# Designing an antibody Fv against HssR

The binder covers a patch of the heme response regulator HssR, from Bacillota, that runs from a helix rich in arginine and lysine, across a loop, to a pair of short strands and the turn between them.

Target sequence: MVKPFKLGELGARVEAHLRRENRGDSGSTAKFFDSLAINYDKRQVSYQDKEIPLTKKEFDIVELLTRNPGQVFDKERIYEVIWGYDGEGNSSIIVEHIRRIRKKFMEYTEKNYIETVWGIGYKWEN

Starting Fv: VH: EVQLVESGGGLVKPGGSLRLSCAASGFDFDDDALSWVRQTPEKRLEWVATIDLNPSKKYFPDSVQGRFTISRDNAKNSLYLQMNSLRAEDTAVYYCARRDGLTLDNRFDSWGQGTTVTVSS VL: DIVMTQTPLSLSVTPGQPASISCKSSQSLLLSNGKSFLNWYLQKPGQSPQLLIYLASKRASGVPDRFSGSGSGTDFTLKISRVEAEDVGVYYCLQMLSTKFTFGGGTKVEIK

In silico complex, binder last:
């Protein structure tokens, strides 16, 4: 039986599954960091039950980081995982994407979830 | 166009207090880490405080820990250093310096002109 | 704290001749990714410090190619291939590996 899907939702589910398989992560459909909730199936981030609207790429970055809290990812690695090898851009766009994610989170909370590791990259602060 | 301007330096007696300010123009502080670096009369440079873009993350060397505090007001594009229990060895030119969060590079890419603090009887 | 030791304390150089400054750290500044968080600054007379080199060997924007940095881990060198009058000042190395940054003691460069 074919269920109606939005193409973005199907792609996100497949991508999340593949990441769990590749890293041995037991994988959850959601993670919680205090009042912040990441729903991987819905591709949705919320704070105190209010959705934080993220673009597709912004959510992909948040998913990468939240599935690996405390792990430092350099710009090149984040770019490679999210954009792949066939992109025309370069890893410098990661800085701007992180800035946008932080600004969106700051509309809902004063807590800083993404830590800058100066000269290296970013990690999710647990 | 990037400009950092320190102010609030002056002459103060040992045990006194002083508050330094650093005003930024030509850029937005929000994404930057900000630091104070001092230069002694002997021309030695000493880092004395950092506040991250996450303002709960503050760092100090042992020489000033407990005596100095650092804060930022991003709405005013301003950085502050509160210096208490001042000692003669705190006499220096105090610079503010930044690490640019838009490059992520781990370097002080901008410095102010400095403000002079003299601690003397 | 990471102690940074610079040598020599001063240099007197004939214009057009090379100069070399050493900086040694009490701990390795090398990260697992191969980078070393060692920077070089020049403070010209009457000016604030200005960045010359970061990541041990990368020149900052606008810095002439006569300046080069080398080294990794604990031993670092700044070289000026041909010293010019505008290169006069005090040179400092700075480690930024830890959150407690420490400078070398400085090397004063003068023209003979």
């Amino acid at each position: 039986m074919v269920k109606p899907f939005k193409l973005g939702e199907l792609g996100a589910r497949v991508e999340a599954h593949l990441r769990r398989e590749n890293r041995g992560d037991s994988g959850s459909t959601a993670k919680f960091f205090d009042s912040l909730a990441i729903n991987y199936d819905k591709r949705q981030v919320s704070y105190q039950d209010k959705e934080i609207p993220l673009t597709k790429k912004e959510f992909d970055i948040v998913e990468l980081l939240t599935r690996n809290p405390g792990q430092v990812f350099d710009k090149e690695r984040i770019y490679e995982v999210i954009w792949g090898y066939d992109g025309e851009g370069n890893s410098s766009i990661i800085v701007e994407h992180i800035r946008r994610i932080r600004k969106k989170f700051m509309e809902y909370t004063e807590k800083n979830y993404i830590e800058t590791v100066w000269g290296i990259g970013y990690k999710w602060e647990n | 166009e990037v400009q950092l301007v320190e102010s609030g330096g002056g002459l103060v007696k040992p045990g006194g207090s002083l508050r330094l300010s650093c005003a930024a123009s030509g850029f937005d502080f929000d994404d930057d880490a900000l630091s104070w670096v001092r230069q002694t009369p002997e021309k030695r440079l000493e880092w004395v405080a950092t506040i991250d873009l996450n303002p709960s993350k503050k760092y100090f060397p042992d020489s000033v820990q407990g005596r100095f505090t650092i804060s930022r007001d991003n709405a005013k594009n301003s950085l502050y250093l509160q210096m208490n229990s001042l000692r003669a060895e705190d006499t220096a030119v105090y610079y503010c310096a930044r690490r640019d969060g838009l490059t992520l590079d781990n370097r002080f890419d901008s410095w102010g002109q400095g403000t002079t603090v003299t601690v003397s009887s | 704290d990471i102690v940074m030791t610079q040598t020599p304390l001063s240099l007197s150089v004939t214009p057009g001749q090379p100069a070399s400054i050493s900086c040694k750290s009490s701990q390795s500044l090398l990260l697992s990714n191969g980078k070393s968080f060692l920077n070089w600054y020049l403070q010209k007379p009457g000016q604030s410090p200005q960045l010359l080199i970061y990541l041990a060997s990368k020149r900052a924007s606008g810095v002439p190619d006569r300046f080069s940095g080398s080294g990794s881990g604990t031993d670092f060198t700044l070289k000026i291939s041909r010293v010019e009058a505008e290169d006069v000042g005090v040179y400092y190395c700075l480690q930024m590996l830890s959150t407690k940054f420490t400078f070398g003691g400085g090397t004063k460069v003068e023209i003979k």

HC and LC mark the binder's heavy and light chains, each numbered sequentially rather than by an antibody scheme. All structures and outcomes here are computed predictions, not measurements. Each candidate is built on and compared with the working design, the best so far, which is at first the starting Fv.

## Candidate 1

Could HC aspartate 30 to serine with HC alanine 33 to tryptophan tighten the binder's hold? No, the predicted hold is far looser.

In CDR-H1, HC Ser30 only grazes target Lys103 and Met106, while HC Trp33 rests against target Trp118, as the alanine does. HC Asp31 gains a salt bridge to target Lys103, but HC Asp52 loses its hydrogen bond to target Trp118. These mixed changes do not explain so large a drop.

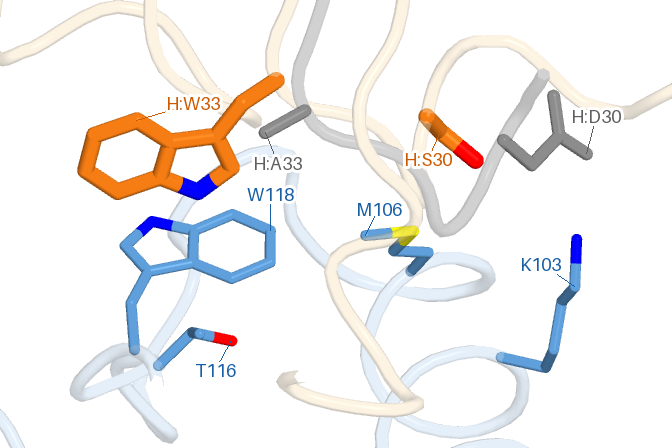
HC alanine 33 to tryptophan and HC aspartate 30 to serine near target Lys103, Met106 and Trp118, with old side chains gray, new ones orange and target residues blue. Only one of the repeated predictions is pictured each time, with dashes for its possible hydrogen bonds; the text counts only contacts that most of the models share.

## Candidate 2

Do HC asparagine 54 to aspartate and HC glycine 101 to serine make a better or a worse binder? A much worse one, by prediction.

In CDR-H2, position 54 loses its hydrogen bond to target Asn112 and brings a negative charge near target Glu125. In CDR-H3, HC Ser101 presses on target Trp118, which the glycine only brushes. Charge repulsion in this pose or lost loop flexibility could be responsible.

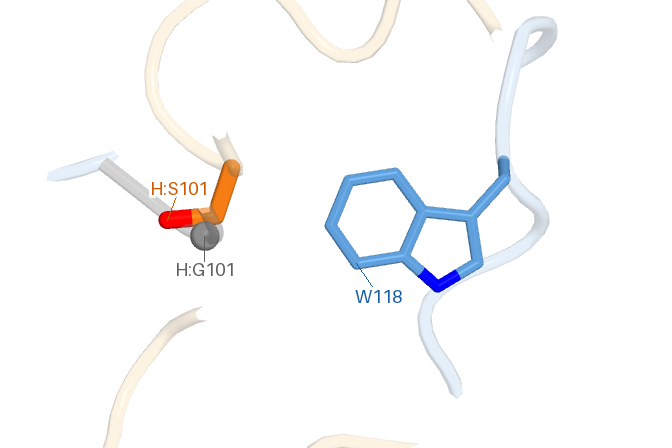
HC glycine 101 to serine beside target Trp118.

## Candidate 3

Is the variant with HC arginine 99 to asparagine and HC leucine 104 to phenylalanine going to bind worse? Yes, far worse in the prediction.

No reliable pose emerges. In the working design, HC Arg99 lies against target Trp118, while HC Leu104 nestles against target Lys75, Gly121 and Tyr122 and makes a backbone hydrogen bond to target Gly119. Asparagine may be too short, or phenylalanine too bulky.

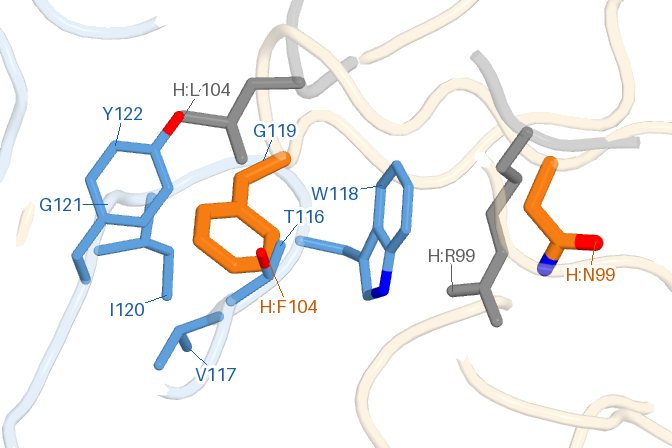
HC leucine 104 to phenylalanine and HC arginine 99 to asparagine, laid onto the earlier pose beside target Thr116 through Tyr122.

## Candidate 4

Do HC alanine 33 to tryptophan, HC arginine 99 to glutamine and HC asparagine 106 to proline hurt binding? Yes, they are predicted to hurt it badly.

All three original residues touch target Trp118, and the variant has no dependable placement. Remodelling so much around one ring may be too disruptive, but no single substitution can be blamed.

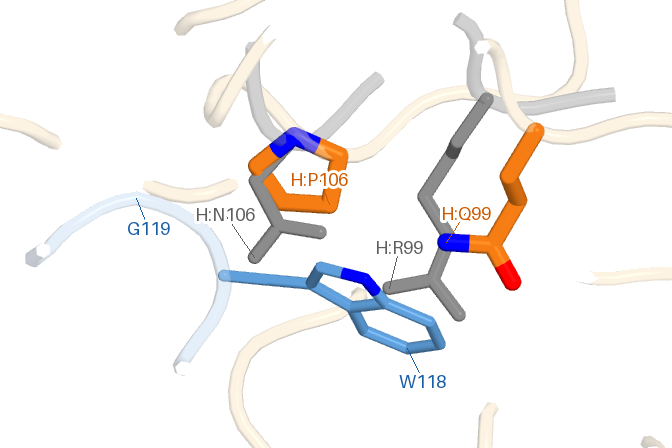
HC asparagine 106 to proline and HC arginine 99 to glutamine near target Trp118 and Gly119.

## Candidate 5

Do HC aspartate 32 to isoleucine and LC leucine 31 to proline leave binding unchanged? No, predicted binding falls steeply.

The pose is again uncertain. HC Asp32 has little contact to lose, whereas LC Leu31 in CDR-L1 meets target Ile120 in a natural hydrophobic pairing. Proline could spoil that pairing, or isoleucine could unsettle CDR-H1.

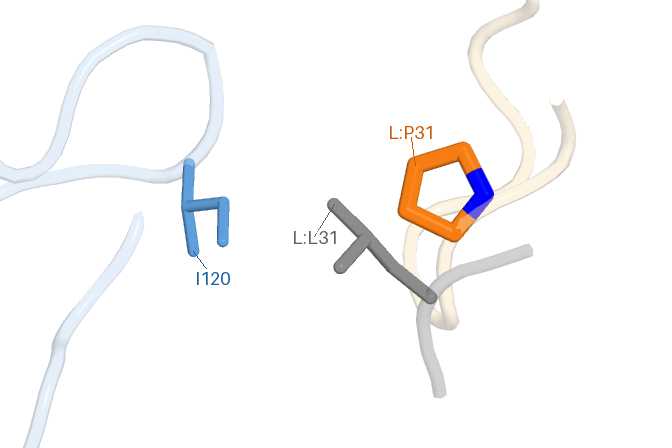
LC leucine 31 to proline beside target Ile120.

## Candidate 6

Would HC alanine 33 to tryptophan with HC asparagine 54 to aspartate bind more weakly or more strongly? More strongly, the prediction says, and this becomes the working design.

HC Trp33 reaches target Thr116 as well as Trp118. HC Asp54 lies against target Lys111 and Asn112, hydrogen bonding to the latter's backbone. HC Asp52 switches its hydrogen bond from target Trp118 to Asn112, and HC Asp28 and Asp31 gain salt bridges to target Lys103. These gains seem to outweigh lost contacts with target Glu115 and Ile120. Both substitutions also appear in earlier, poorer candidates, so their value probably depends on their partners.

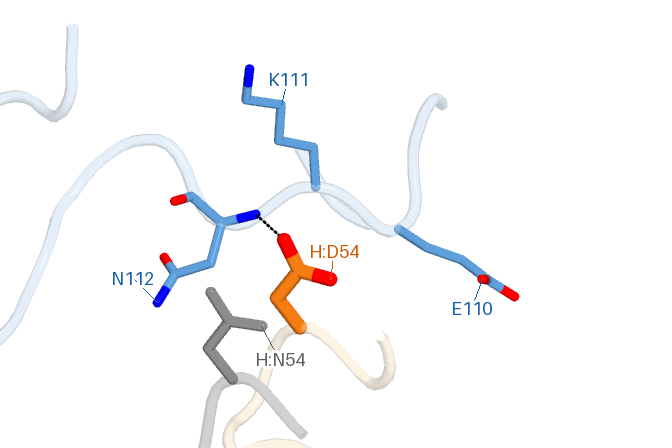
HC asparagine 54 to aspartate beside target Glu110, Lys111 and Asn112.

## Candidate 7

Could HC aspartate 30 to serine with HC leucine 102 to methionine give a tighter hold? Yes, the modelled hold is tighter, and both are carried forward.

HC Ser30 trades the aspartate's salt bridge with target Lys103 for a hydrogen bond and adds contact with target Met106. In CDR-H3, HC Met102 keeps the leucine's contact with target Arg99 and extends to target Val95 and Glu96. Its long, flexible side chain plausibly follows the helix better.

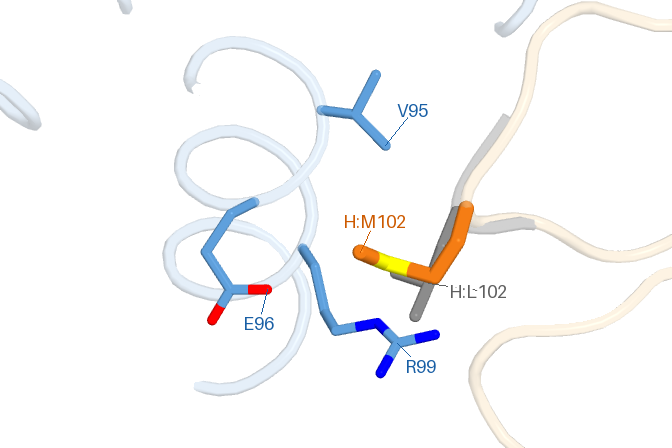
HC leucine 102 to methionine against target Val95, Glu96 and Arg99.

## Candidate 8

Do HC tryptophan 33 to glutamate and HC asparagine 106 to proline make the binder better or worse? Far worse, as computed.

HC Glu33 gives up target Thr116, and both new residues only skim target Trp118. The salt bridge from HC Asp31 to target Lys103 and the hydrogen bond from HC Asp52 to target Asn112 also go. A carboxylate is probably a poor replacement for a broad aromatic face here.

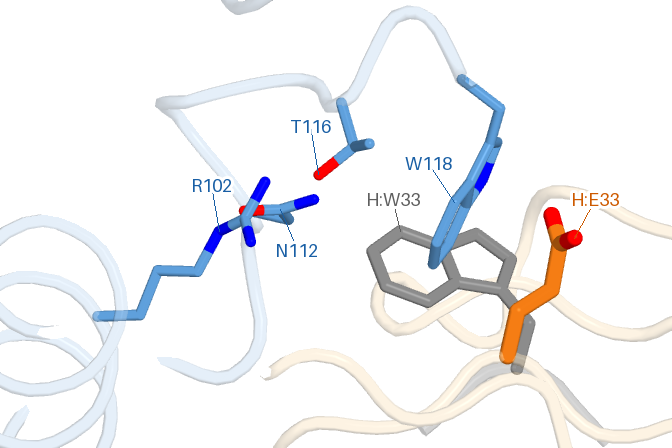
HC tryptophan 33 to glutamate among target Arg102, Asn112, Thr116 and Trp118.

## Candidate 9

Will the variant with HC proline 55 to leucine and HC arginine 99 to isoleucine bind worse? Yes, it is expected to bind much worse.

The binder finds no trustworthy pose. HC Pro55 normally contacts target Glu110 and may brace CDR-H2. At HC position 99, branched isoleucine cannot lay a flat, charged group against target Trp118 as arginine can. Either loss could matter.

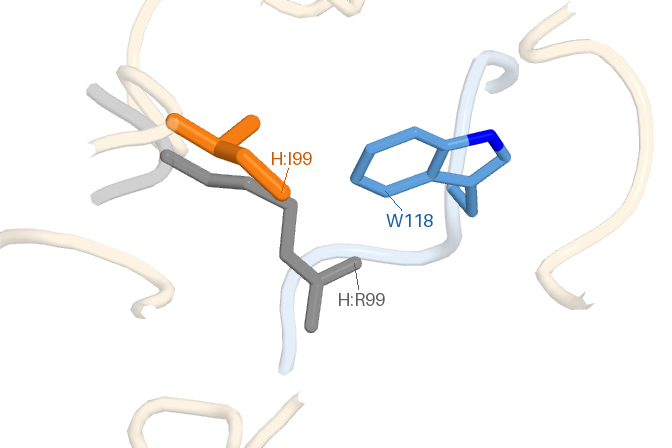
HC arginine 99 to isoleucine beside target Trp118.

## Candidate 10

Do HC threonine 103 to serine, HC asparagine 106 to proline and LC phenylalanine 37 to leucine hurt binding? No, they are predicted to help, and all three join the working design.

HC Ser103 stays marginal, like the threonine, and HC Pro106 keeps the asparagine's contact with target Trp118. LC Leu37 sits more loosely against target Trp118 and Gly119 than the phenylalanine does, while LC Lys35 settles onto Gly119. The contacts do not clearly explain the gain, though smaller neighbours might make room for the proline.

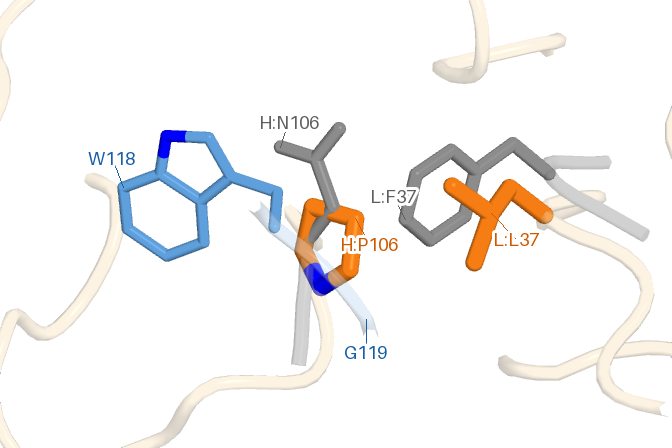
LC phenylalanine 37 to leucine and HC asparagine 106 to proline near target Trp118 and Gly119.

## Candidate 11

Is binding unchanged by HC serine 30 to tyrosine and HC lysine 57 to histidine? No, computed binding drops sharply.

HC Tyr30 hydrogen bonds to target Arg99 instead of Lys103 and leans on target Lys103 and Met106, but HC Asp28 and Asp31 lose their salt bridges to that lysine. Histidine, shorter and mostly neutral, loses the salt bridge from HC Lys57 to target Glu125. The added packing apparently cannot replace these charge pairs.

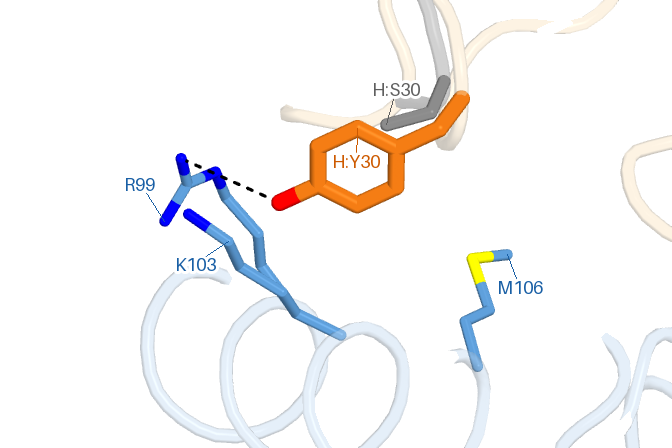
HC serine 30 to tyrosine near target Arg99, Lys103 and Met106.

## Candidate 12

Would HC aspartate 52 to glutamine, HC aspartate 54 to arginine and HC arginine 99 to methionine weaken or strengthen binding? The prediction is that they weaken it greatly.

HC Gln52 makes no lasting contact, and HC Arg54 shifts to target Met106 and Glu110, so the hydrogen bonds to target Asn112 vanish. HC Met99 still touches target Trp118, but HC Ser30 and Asp31 lose their bonds to target Lys103. Longer side chains and added positive charge may suit this loop poorly.

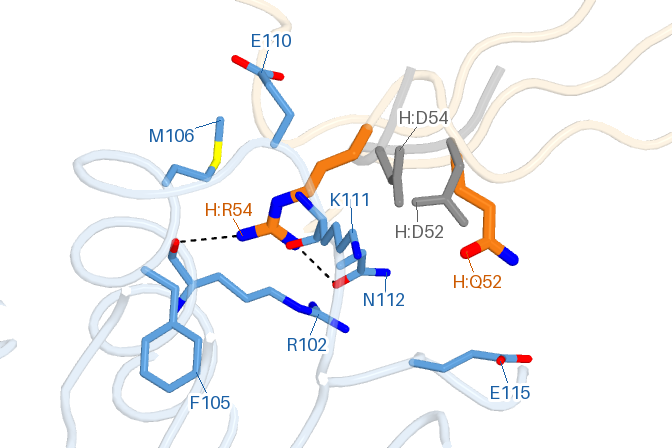
HC aspartate 54 to arginine and HC aspartate 52 to glutamine near target Met106, Glu110, Lys111 and Asn112.

## Candidate 13

Could HC aspartate 28 to serine, HC tryptophan 33 to arginine and HC serine 103 to glycine tighten the hold? No, the expected hold is much looser.

No convincing pose appears. The substitutions remove the acid at HC position 28 that pairs with target Lys103 and the ring that covers target Thr116 and Trp118. Arginine may also be repelled by nearby target Arg102, and glycine may slacken CDR-H3.

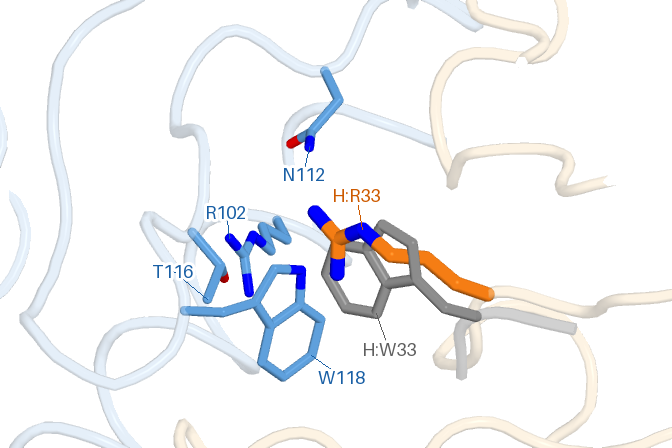
HC tryptophan 33 to arginine among target Arg102, Asn112, Thr116 and Trp118.

## Candidate 14

Do HC serine 30 to aspartate and LC asparagine 33 to serine yield a better or a worse binder? A worse one, according to the prediction.

HC Asp30 restores a salt bridge to target Lys103 in place of serine's hydrogen bond. LC Ser33, however, loses the asparagine's hydrogen bond to the backbone of target Gly119, and LC Lys35 no longer rests on that glycine. Serine may be too short to hold the turn, although neither change is tested alone.

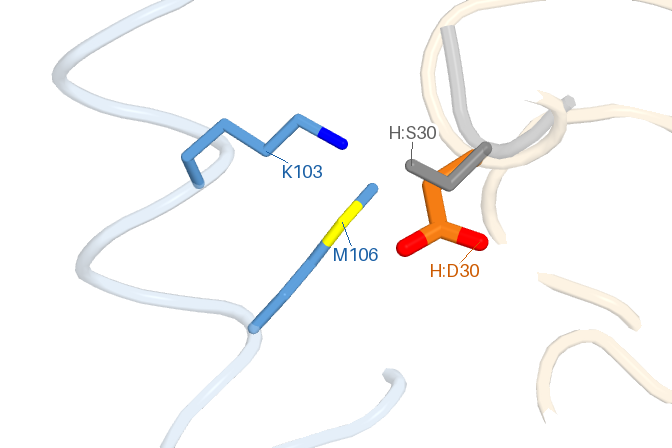
HC serine 30 to aspartate beside target Lys103 and Met106.

## The resulting design

Candidate 10 is the best overall, with a confidently modelled interface and far better predicted binding than the start. It carries HC Ser30, Trp33, Asp54, Met102, Ser103 and Pro106, and LC Leu37.

Final Fv: VH: EVQLVESGGGLVKPGGSLRLSCAASGFDFSDDWLSWVRQTPEKRLEWVATIDLDPSKKYFPDSVQGRFTISRDNAKNSLYLQMNSLRAEDTAVYYCARRDGMSLDPRFDSWGQGTTVTVSS VL: DIVMTQTPLSLSVTPGQPASISCKSSQSLLLSNGKSLLNWYLQKPGQSPQLLIYLASKRASGVPDRFSGSGSGTDFTLKISRVEAEDVGVYYCLQMLSTKFTFGGGTKVEIK

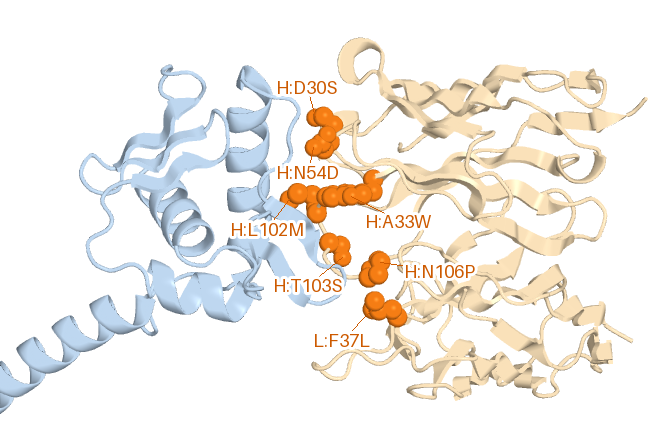
The final complex, with the target pale blue, the binder pale orange and side chains that differ from the start as orange spheres.

## What this target wants

Every candidate combines substitutions, so these preferences are inferences. Around target Trp118, the predictions favor an aromatic HC Trp33 alongside HC Arg99, with HC Pro106 accepted in the company of HC Ser103 and LC Leu37. At the target's Gly119 turn, they favor hydrophobic HC Leu104 and LC Leu31, with backbone hydrogen bonds supplied by HC Leu104, LC Asn33 and LC Lys35.

Along the target's helix, they favor acidic HC Asp28 and Asp31 and a small, polar HC Ser30 facing Lys103, plus flexible HC Met102 across Val95, Glu96 and Arg99. Target Asn112 is best served by short HC Asp52 and Asp54, and target Glu125 by positive HC Lys57.

They argue against replacing HC Arg99, putting a charge at HC position 33, lengthening HC residues 52 and 54, or trading away the salt bridges to target Lys103 for extra bulk.